# Designing a minibinder for a lichenan-specific enzyme IIA

A lone tyrosine sits among the methionines, leucines and polar residues of a largely helical binding site. The site belongs to the target, the lichenan-specific enzyme IIA component of a Bacillota phosphotransferase system. Every structure and outcome here is computed rather than measured.

Target sequence: MADLEMIIFDIIGHGGNARALAYEALEKARAGEYDECDKLMEECKNEMNLAHNTQTKLVQDEIRGEDIKISLLLIHAQDQLMTSMAEQTLIMQMIEMQKELNALKN

Starting binder, with 90 residues and four helices: MSKEDIEQSIKFLKHDAAAYRIIERKSPERAEAARVGRKLAEFLIEHLEKGRSFSPLDRVKEIAKAAAEDGQDELAEQLLEQYEQIKEAR

Structure prediction before any mutation:
Amino acid sequence: MADLEMIIFDIIGHGGNARALAYEALEKARAGEYDECDKLMEECKNEMNLAHNTQTKLVQDEIRGEDIKISLLLIHAQDQLMTSMAEQTLIMQMIEMQKELNALKN
Amino acid sequence: MSKEDIEQSIKFLKHDAAAYRIIERKSPERAEAARVGRKLAEFLIEHLEKGRSFSPLDRVKEIAKAAAEDGQDELAEQLLEQYEQIKEAR
Repeated sequence: MADLEMIIFDIIGHGGNARALAYEALEKARAGEYDECDKLMEECKNEMNLAHNTQTKLVQDEIRGEDIKISLLLIHAQDQLMTSMAEQTLIMQMIEMQKELNALKN
Repeated sequence: MSKEDIEQSIKFLKHDAAAYRIIERKSPERAEAARVGRKLAEFLIEHLEKGRSFSPLDRVKEIAKAAAEDGQDELAEQLLEQYEQIKEAR
């Protein structure tokens, strides 16, 4: 198993990528560029999958009785991941609202 | 949102809530902050499980408040601005 710190940084990196992609997709939806918006959201979901796959393994290991070391860095990574997940969830719905707004203004 | 997108989001949010429960149990000094994070995950799960969309404008303020409590001030402002624009356009 790779160093726990390296695993934690992978979670933060993929979560950050997902965050950036979600905001980019929202800007494309505002511009009415829906094909590019969909492409960016698919990339966002792929990055979120990668971040959560690693987190899920740590959770499953703890449930199985592995003694997972809880560190300030691990807690920070979970907070960043939750923030990114909340942003993705909200932005997906904001994109749908933006499509309605665009249709109303045209 | 597709049905598949909603199901995947709920799956990940359940894993996030489980991670927060581990932190709550093992880290007394961070337990209160972890509980806030878990409750946000649970709120989003409930929202998605009801099959509701963000289409109903009367729910926008609840979502913006949840976003702001998670530290998403800019996103909460954008959500509220979007809501006002839809109201004015209708």

Each candidate makes substitutions in the working design, the best binder so far, and is compared with it.

## Alanine 67 to tyrosine, leucine 79 to tyrosine

Problem: Binder Ala67 in helix 3 grazes target Leu90, and Leu79 in helix 4 rests on target Met94 and Met97. How is predicted binding affected when both become tyrosine?

Solution: Very negatively. No reliable pose emerges. The two rings may crowd the interface, though neither can be blamed individually.

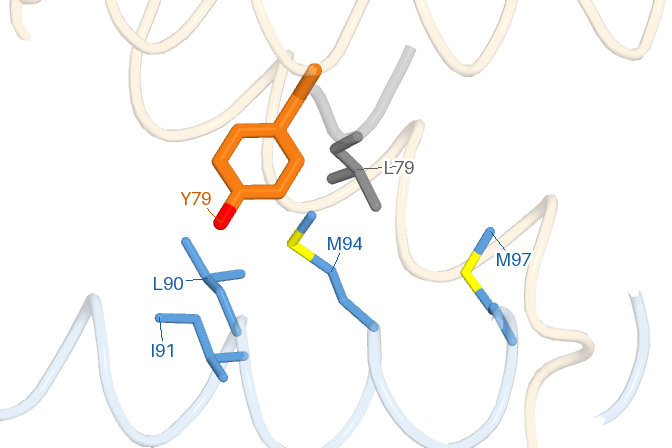
Leucine 79 to tyrosine is overlaid on the earlier pose near target Leu90, Met94 and Met97, with the old side chain gray, the new one orange and target residues blue. The close-ups each come from a single predicted structure, whose polar contacts are dashed; the text goes by what most predictions agree on, which may be fewer bonds.

## Phenylalanine 12 to tryptophan

Problem: Binder Phe12 in helix 1 lies against target Met48, Asn49, His52 and Met85. Rate tryptophan here as positive, negative or null for predicted affinity.

Solution: Positive, most likely. Trp12 packs against target Asn49, His52 and Met85 and hydrogen-bonds to Asn49. A broad ring with a polar NH probably suits this partly polar patch. Trp12 enters the working design.

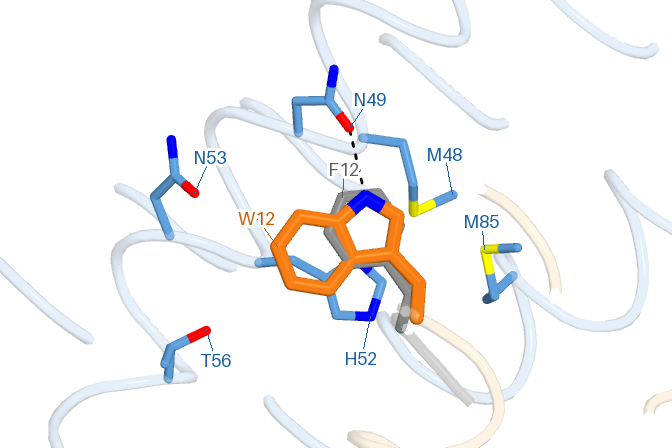
Phenylalanine 12 to tryptophan is shown with target Met48, Asn49, His52 and Met85.

## Tryptophan 12 to lysine, isoleucine 22 to lysine

Problem: Binder Trp12 holds the contacts just described, while Ile22, also in helix 1, now has no consistent partner. Would lysines at both positions bind better or worse?

Solution: Far worse, by prediction, with no dependable pose. Losing the ring is a plausible cause, but Lys22 may contribute.

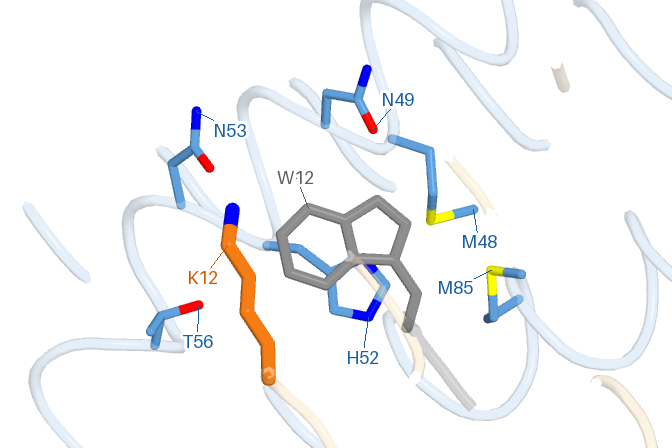
Tryptophan 12 to lysine is overlaid on the earlier pose near target Asn49, His52 and Met85.

## Glutamine 85 to glutamate

Problem: Binder Gln85 in helix 4 leans on target Leu101. How does the glutamate variant compare in predicted affinity?

Solution: It falls short of the working design. Glu85 still touches target Leu101, while contacts elsewhere rearrange. A charge may be unwelcome beside leucine, but the local contacts offer no clear explanation.

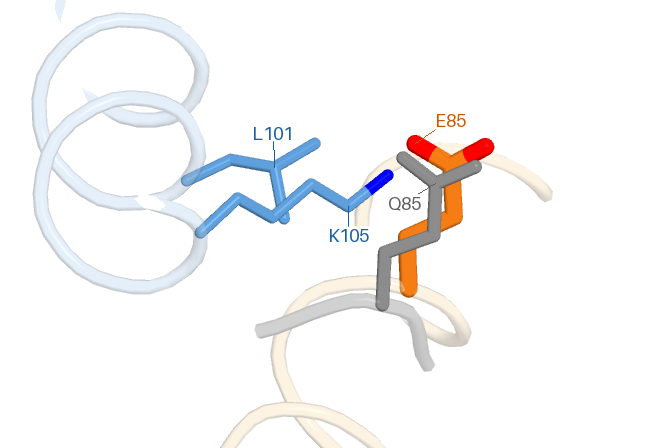
Glutamine 85 to glutamate is shown with target Leu101 and Lys105.

## Glutamine 72 to arginine, glutamine 82 to asparagine

Problem: Binder Gln72, in a loop, touches target Glu87. Gln82 in helix 4 lies on target Met94 and Met97, hydrogen-bonding to Gln98 and the Met94 backbone. Do arginine at 72 and asparagine at 82 leave binding better or worse?

Solution: Much worse in the prediction. The pose shifts, and neither new residue holds a contact. Asparagine may be too short to reach glutamine's partners, though the arginine could also be responsible.

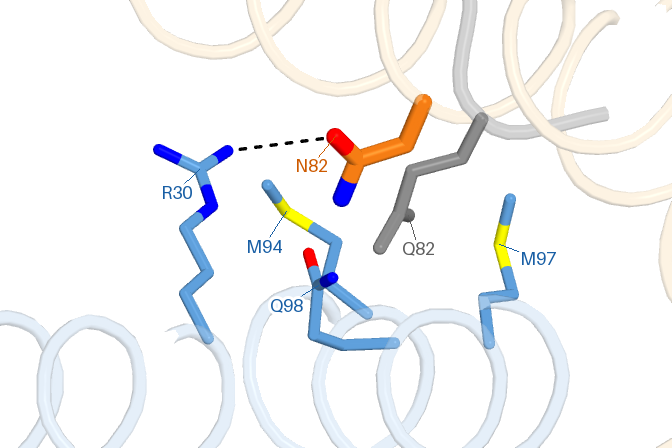
Glutamine 82 to asparagine is shown with target Met94, Met97 and Gln98.

## Leucine 75 to phenylalanine

Problem: Binder Leu75 in helix 4 nestles against target Tyr23, Glu87 and Met94. Predict the consequence of phenylalanine for target engagement.

Solution: Probably much weaker engagement. Phe75 trades target Met94 for Ile91, and contacts at the binder's N-terminal end change. The rigid ring seems to fit poorly in leucine's space.

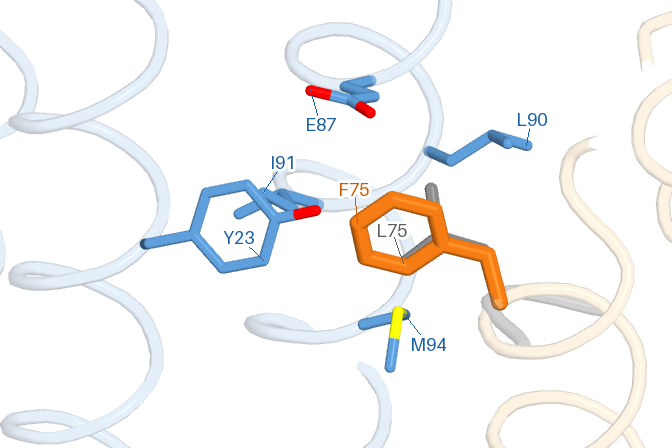
Leucine 75 to phenylalanine is shown with target Tyr23, Glu87, Ile91 and Met94.

## Leucine 79 to glutamate

Problem: Binder Leu79 sits against target Met94. How does glutamate here affect predicted binding?

Solution: Very negatively, leaving no trustworthy pose. Burying a charge against methionine is likely costly. Together with the tyrosine candidate, this suggests a need for a moderately sized, nonpolar side chain.

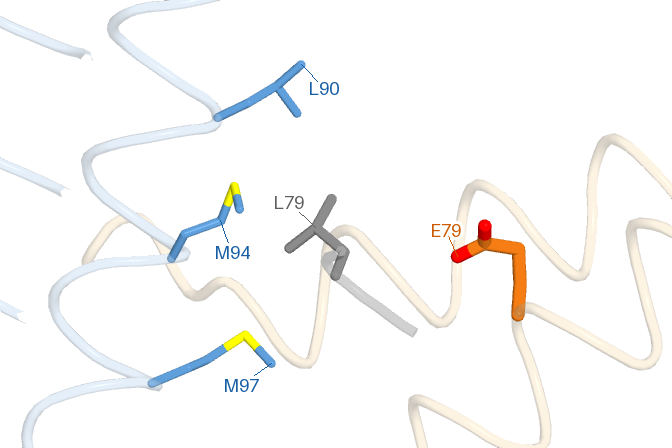
Leucine 79 to glutamate is overlaid on the earlier pose near target Leu90, Met94 and Met97.

## Aspartate 16 to leucine, glutamine 78 to leucine

Problem: Binder Asp16 in helix 1 hydrogen-bonds to target His52 and touches Met82. Gln78 in helix 4 hydrogen-bonds to target Arg30 and touches Met94. Rate the double leucine variant for predicted affinity.

Solution: Strongly negative, most likely. Leu16 adds packing on target Leu81 and Met85, and Leu78 on target Leu26, but both original hydrogen bonds vanish. The extra nonpolar contact apparently fails to compensate.

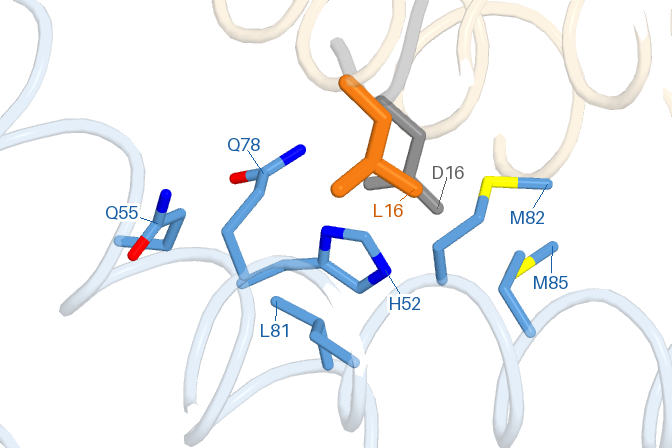
Aspartate 16 to leucine is shown with target His52, Leu81, Met82 and Met85.

## Aspartate 5 to glycine

Problem: Binder Asp5 in helix 1 forms a salt bridge with target Lys45. Would glycine bind better or worse?

Solution: The candidate is expected to bind far worse and finds no convincing pose. Glycine removes the charge pair and may also loosen the helix.

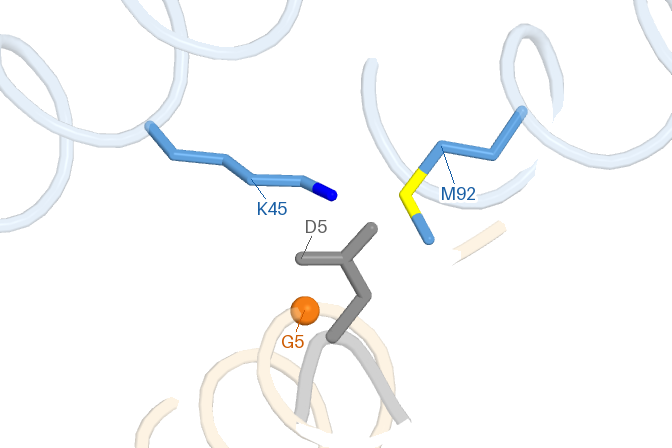
Aspartate 5 to glycine is shown with target Lys45 and Met92.

## Tryptophan 12 to asparagine, glutamine 82 to leucine

Problem: Binder Trp12 covers target Asn49, His52 and Met85, while Gln82 hydrogen-bonds to target Gln98 and the Met94 backbone. With asparagine at 12 and leucine at 82, how does predicted affinity compare?

Solution: It falls far short, and the pose is uncertain. Asparagine lacks the ring's surface and leucine's side chain cannot hydrogen-bond, so either loss could be responsible.

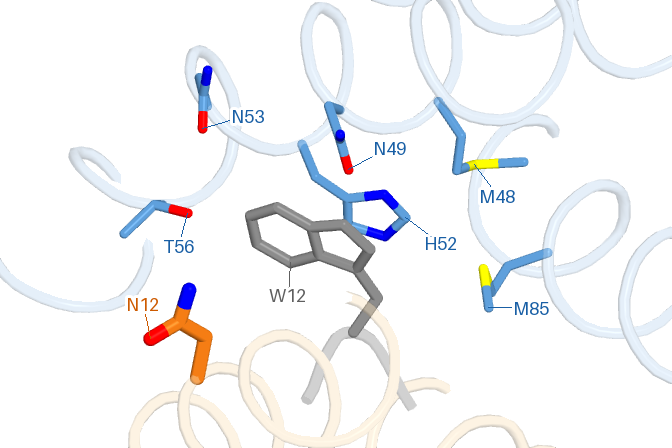
Tryptophan 12 to asparagine is overlaid on the earlier pose near target Asn49, His52 and Met85.

## Lysine 26 to asparagine, serine 27 to aspartate

Problem: Binder Lys26 ends helix 1 without a stable partner, and Ser27, in the next loop, brushes target Ile75. Do asparagine at 26 and aspartate at 27 leave binding better or worse?

Solution: Much worse, as modelled. Neither new residue engages the target, so contacts explain little. The more negative charge might be unfavorable near target Glu62.

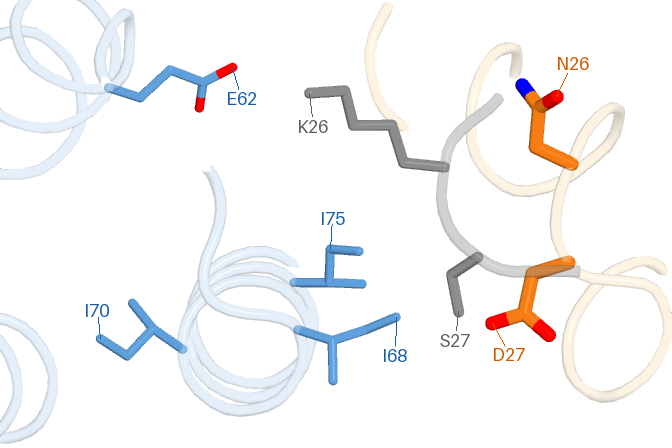
Lysine 26 to asparagine and serine 27 to aspartate are shown with target Glu62, Ile70 and Ile75.

## Histidine 15 to isoleucine, arginine 90 to leucine

Problem: Binder His15 in helix 1 touches target Thr56. The terminal Arg90 pairs with target Glu100 and rests on Leu104. Predict the consequence of isoleucine at 15 and leucine at 90.

Solution: Probably stronger engagement. Ile15 packs against target Gln55 and Thr56, and binder Leu90 keeps the contact with target Leu104 while giving up the salt bridge. Nonpolar packing may suit these spots, though the credit cannot be divided. Both substitutions join the working design.

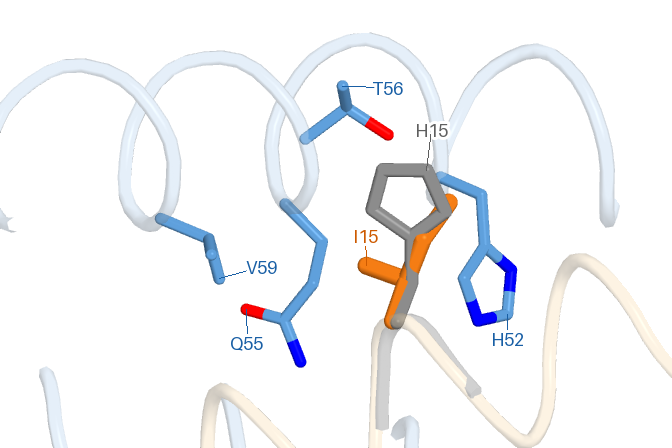
Histidine 15 to isoleucine is shown with target Gln55, Thr56 and Val59.

## Serine 9 to glutamine

Problem: Binder Ser9 in helix 1 only just reaches target Met85 and Met92. How does glutamine affect predicted binding?

Solution: Positively. Gln9 lies against both methionines and hydrogen-bonds to target Gln88 and Thr89. Its longer chain seems to fill a gap and bring the amide to polar partners. Gln9 is carried forward.

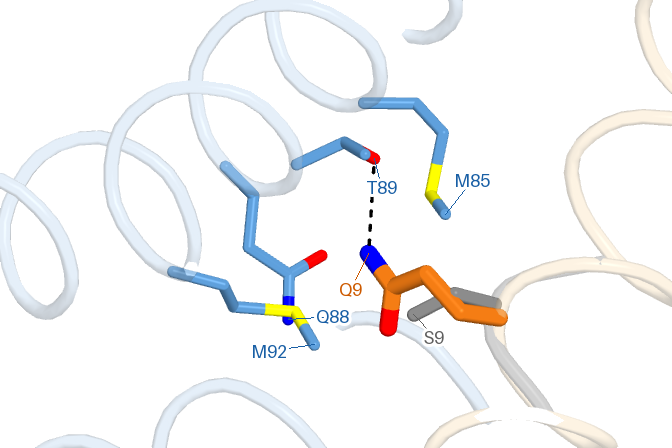
Serine 9 to glutamine is shown with target Met85, Gln88, Thr89 and Met92.

## Aspartate 16 to asparagine

Problem: Binder Asp16 hydrogen-bonds to target His52 and touches Met82. Rate asparagine for predicted affinity.

Solution: Strongly negative, most likely. Asn16 keeps the bond to target His52 and adds bonds to Gln55 and Gln78, yet binder Ala19, Leu40 and Leu44 lose packing contacts. Like leucine earlier, asparagine removes the charge, suggesting that the carboxylate itself matters.

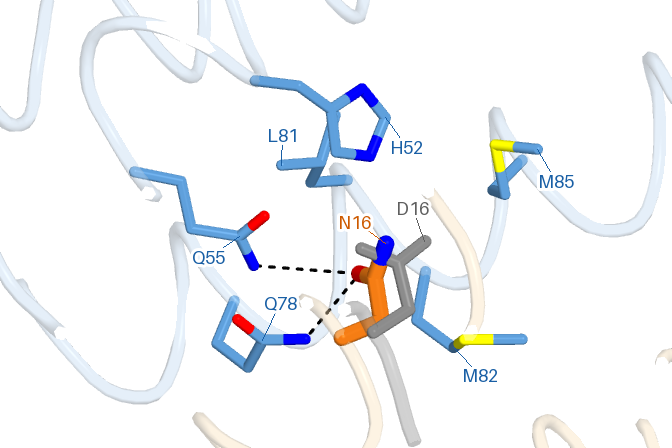
Aspartate 16 to asparagine is shown with target His52, Gln55, Gln78 and Met82.

## Isoleucine 63 to asparagine

Problem: Binder Ile63 in helix 3 makes glancing contact with target Leu90. Would asparagine bind better or worse?

Solution: Far worse, by prediction. Asn63 holds no contact, the pose moves, and helix 1 changes partners. Isoleucine may support the binder's own core.

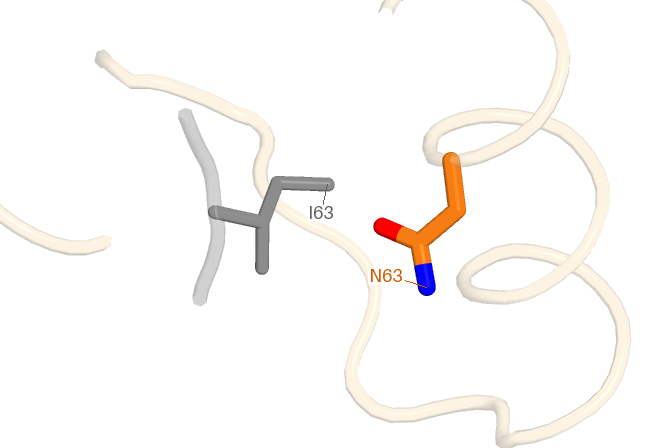
Isoleucine 63 to asparagine is shown with the old binder overlaid on the new pose and no target residue close enough to draw.

## Aspartate 5 to glutamate, leucine 75 to phenylalanine

Problem: Binder Asp5 pairs with target Lys45, and Leu75 touches target Tyr23, Glu87, Leu90 and Met94. With glutamate at 5 and phenylalanine at 75, how does predicted affinity compare?

Solution: It falls far short. Glu5 preserves the salt bridge and reaches target Met92, but Phe75 loses target Tyr23 and Met94. Phenylalanine is the likelier cause, having fared badly alone.

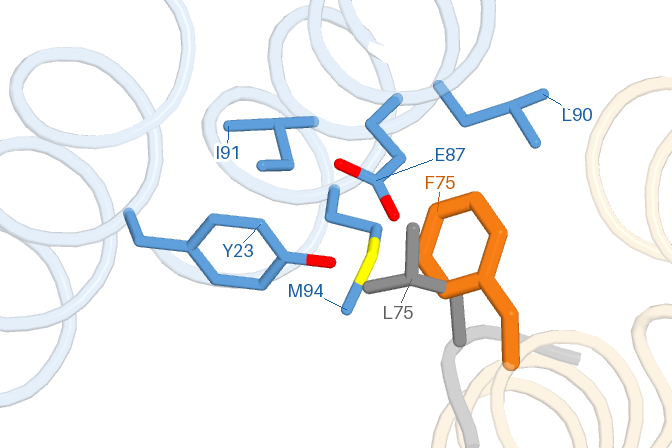
Leucine 75 to phenylalanine is shown with target Tyr23, Glu87, Leu90 and Met94.

## Isoleucine 86 to phenylalanine

Problem: Binder Ile86 in helix 4 sits against target Met97 and Leu101. Does phenylalanine leave binding better or worse?

Solution: Much worse in the prediction. Phe86 keeps neither contact, perhaps because the ring is too bulky to settle there.

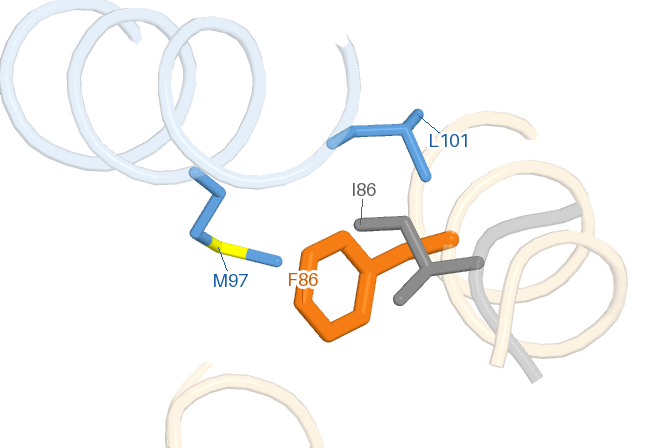
Isoleucine 86 to phenylalanine is shown near target Met97 and Leu101, with the old binder overlaid on the new pose.

## Glutamine 9 to histidine

Problem: Binder Gln9 touches target Met85 and Met92 and hydrogen-bonds to Gln88 and Thr89. Predict the consequence of histidine for engagement.

Solution: Probably much weaker engagement. His9 touches all of these target residues but loses the hydrogen bond to Gln88. Like serine, it may lack the reach and geometry to satisfy both polar partners.

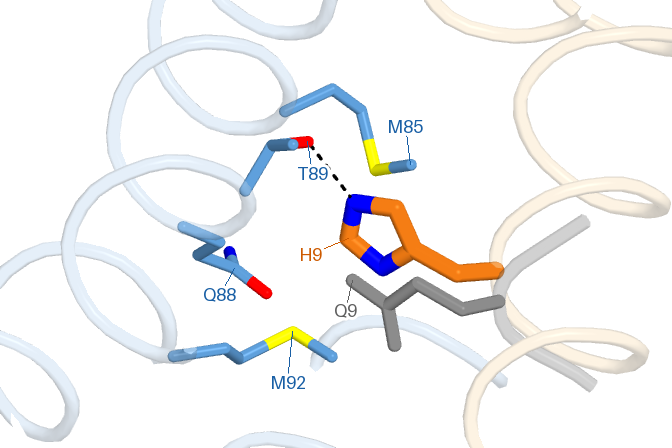
Glutamine 9 to histidine is shown with target Met85, Gln88, Thr89 and Met92.

## Tyrosine 83 to aspartate

Problem: Binder Tyr83 in helix 4 skims target Met97. How does aspartate affect predicted binding?

Solution: Very negatively. Asp83 has no lasting contact, and binder Val60 loses target Met97. The ring may brace the binder's helices, an indirect role that aspartate could not fill.

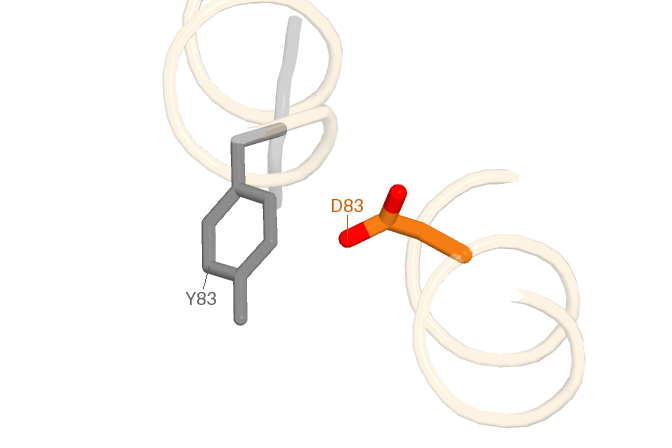
Tyrosine 83 to aspartate is shown with the old binder overlaid on the new pose and no target residue close enough to draw.

## The final design

The best design is the serine 9 to glutamine candidate, which also carries Trp12, Ile15 and Leu90. Its interface is modelled with confidence, and it is predicted to bind far better than the starting binder.

Final sequence: MSKEDIEQQIKWLKIDAAAYRIIERKSPERAEAARVGRKLAEFLIEHLEKGRSFSPLDRVKEIAKAAAEDGQDELAEQLLEQYEQIKEAL

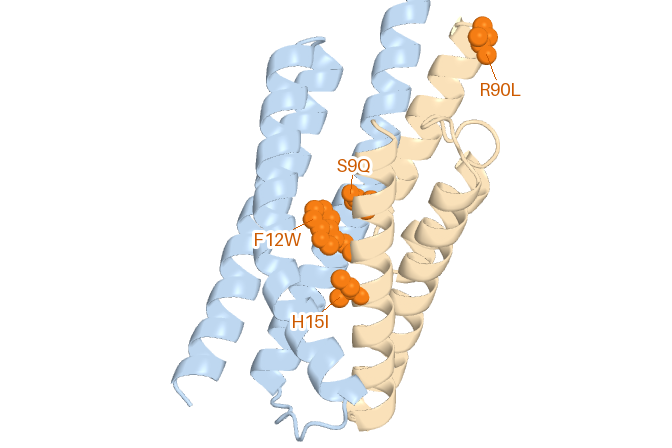
The final complex shows the target in pale blue and the binder in pale orange, with side chains that differ from the start as orange spheres.

## What this target wants

Binder helices 1 and 4 carry most of the modelled interface. On helix 1, the predictions favor an acid at 5 for target Lys45, glutamine at 9 for target Gln88 and Thr89, tryptophan at 12 over target His52 and Met85, and aspartate at 16 beside target His52. Isoleucine at 15 and leucine at 90 are favored as a pair.

On helix 4, they favor aliphatic side chains at 75, 79 and 86 along target Met94, Met97 and Leu101. Glutamines at 78 and 82 supply hydrogen bonds, although neither is tested alone.

The predictions argue against rings at binder positions 75 and 86, acids at 79 and 85, glycine at 5, and removing the charge at 16. They also favor retaining binder Ile63 and Tyr83, despite how little these touch the target.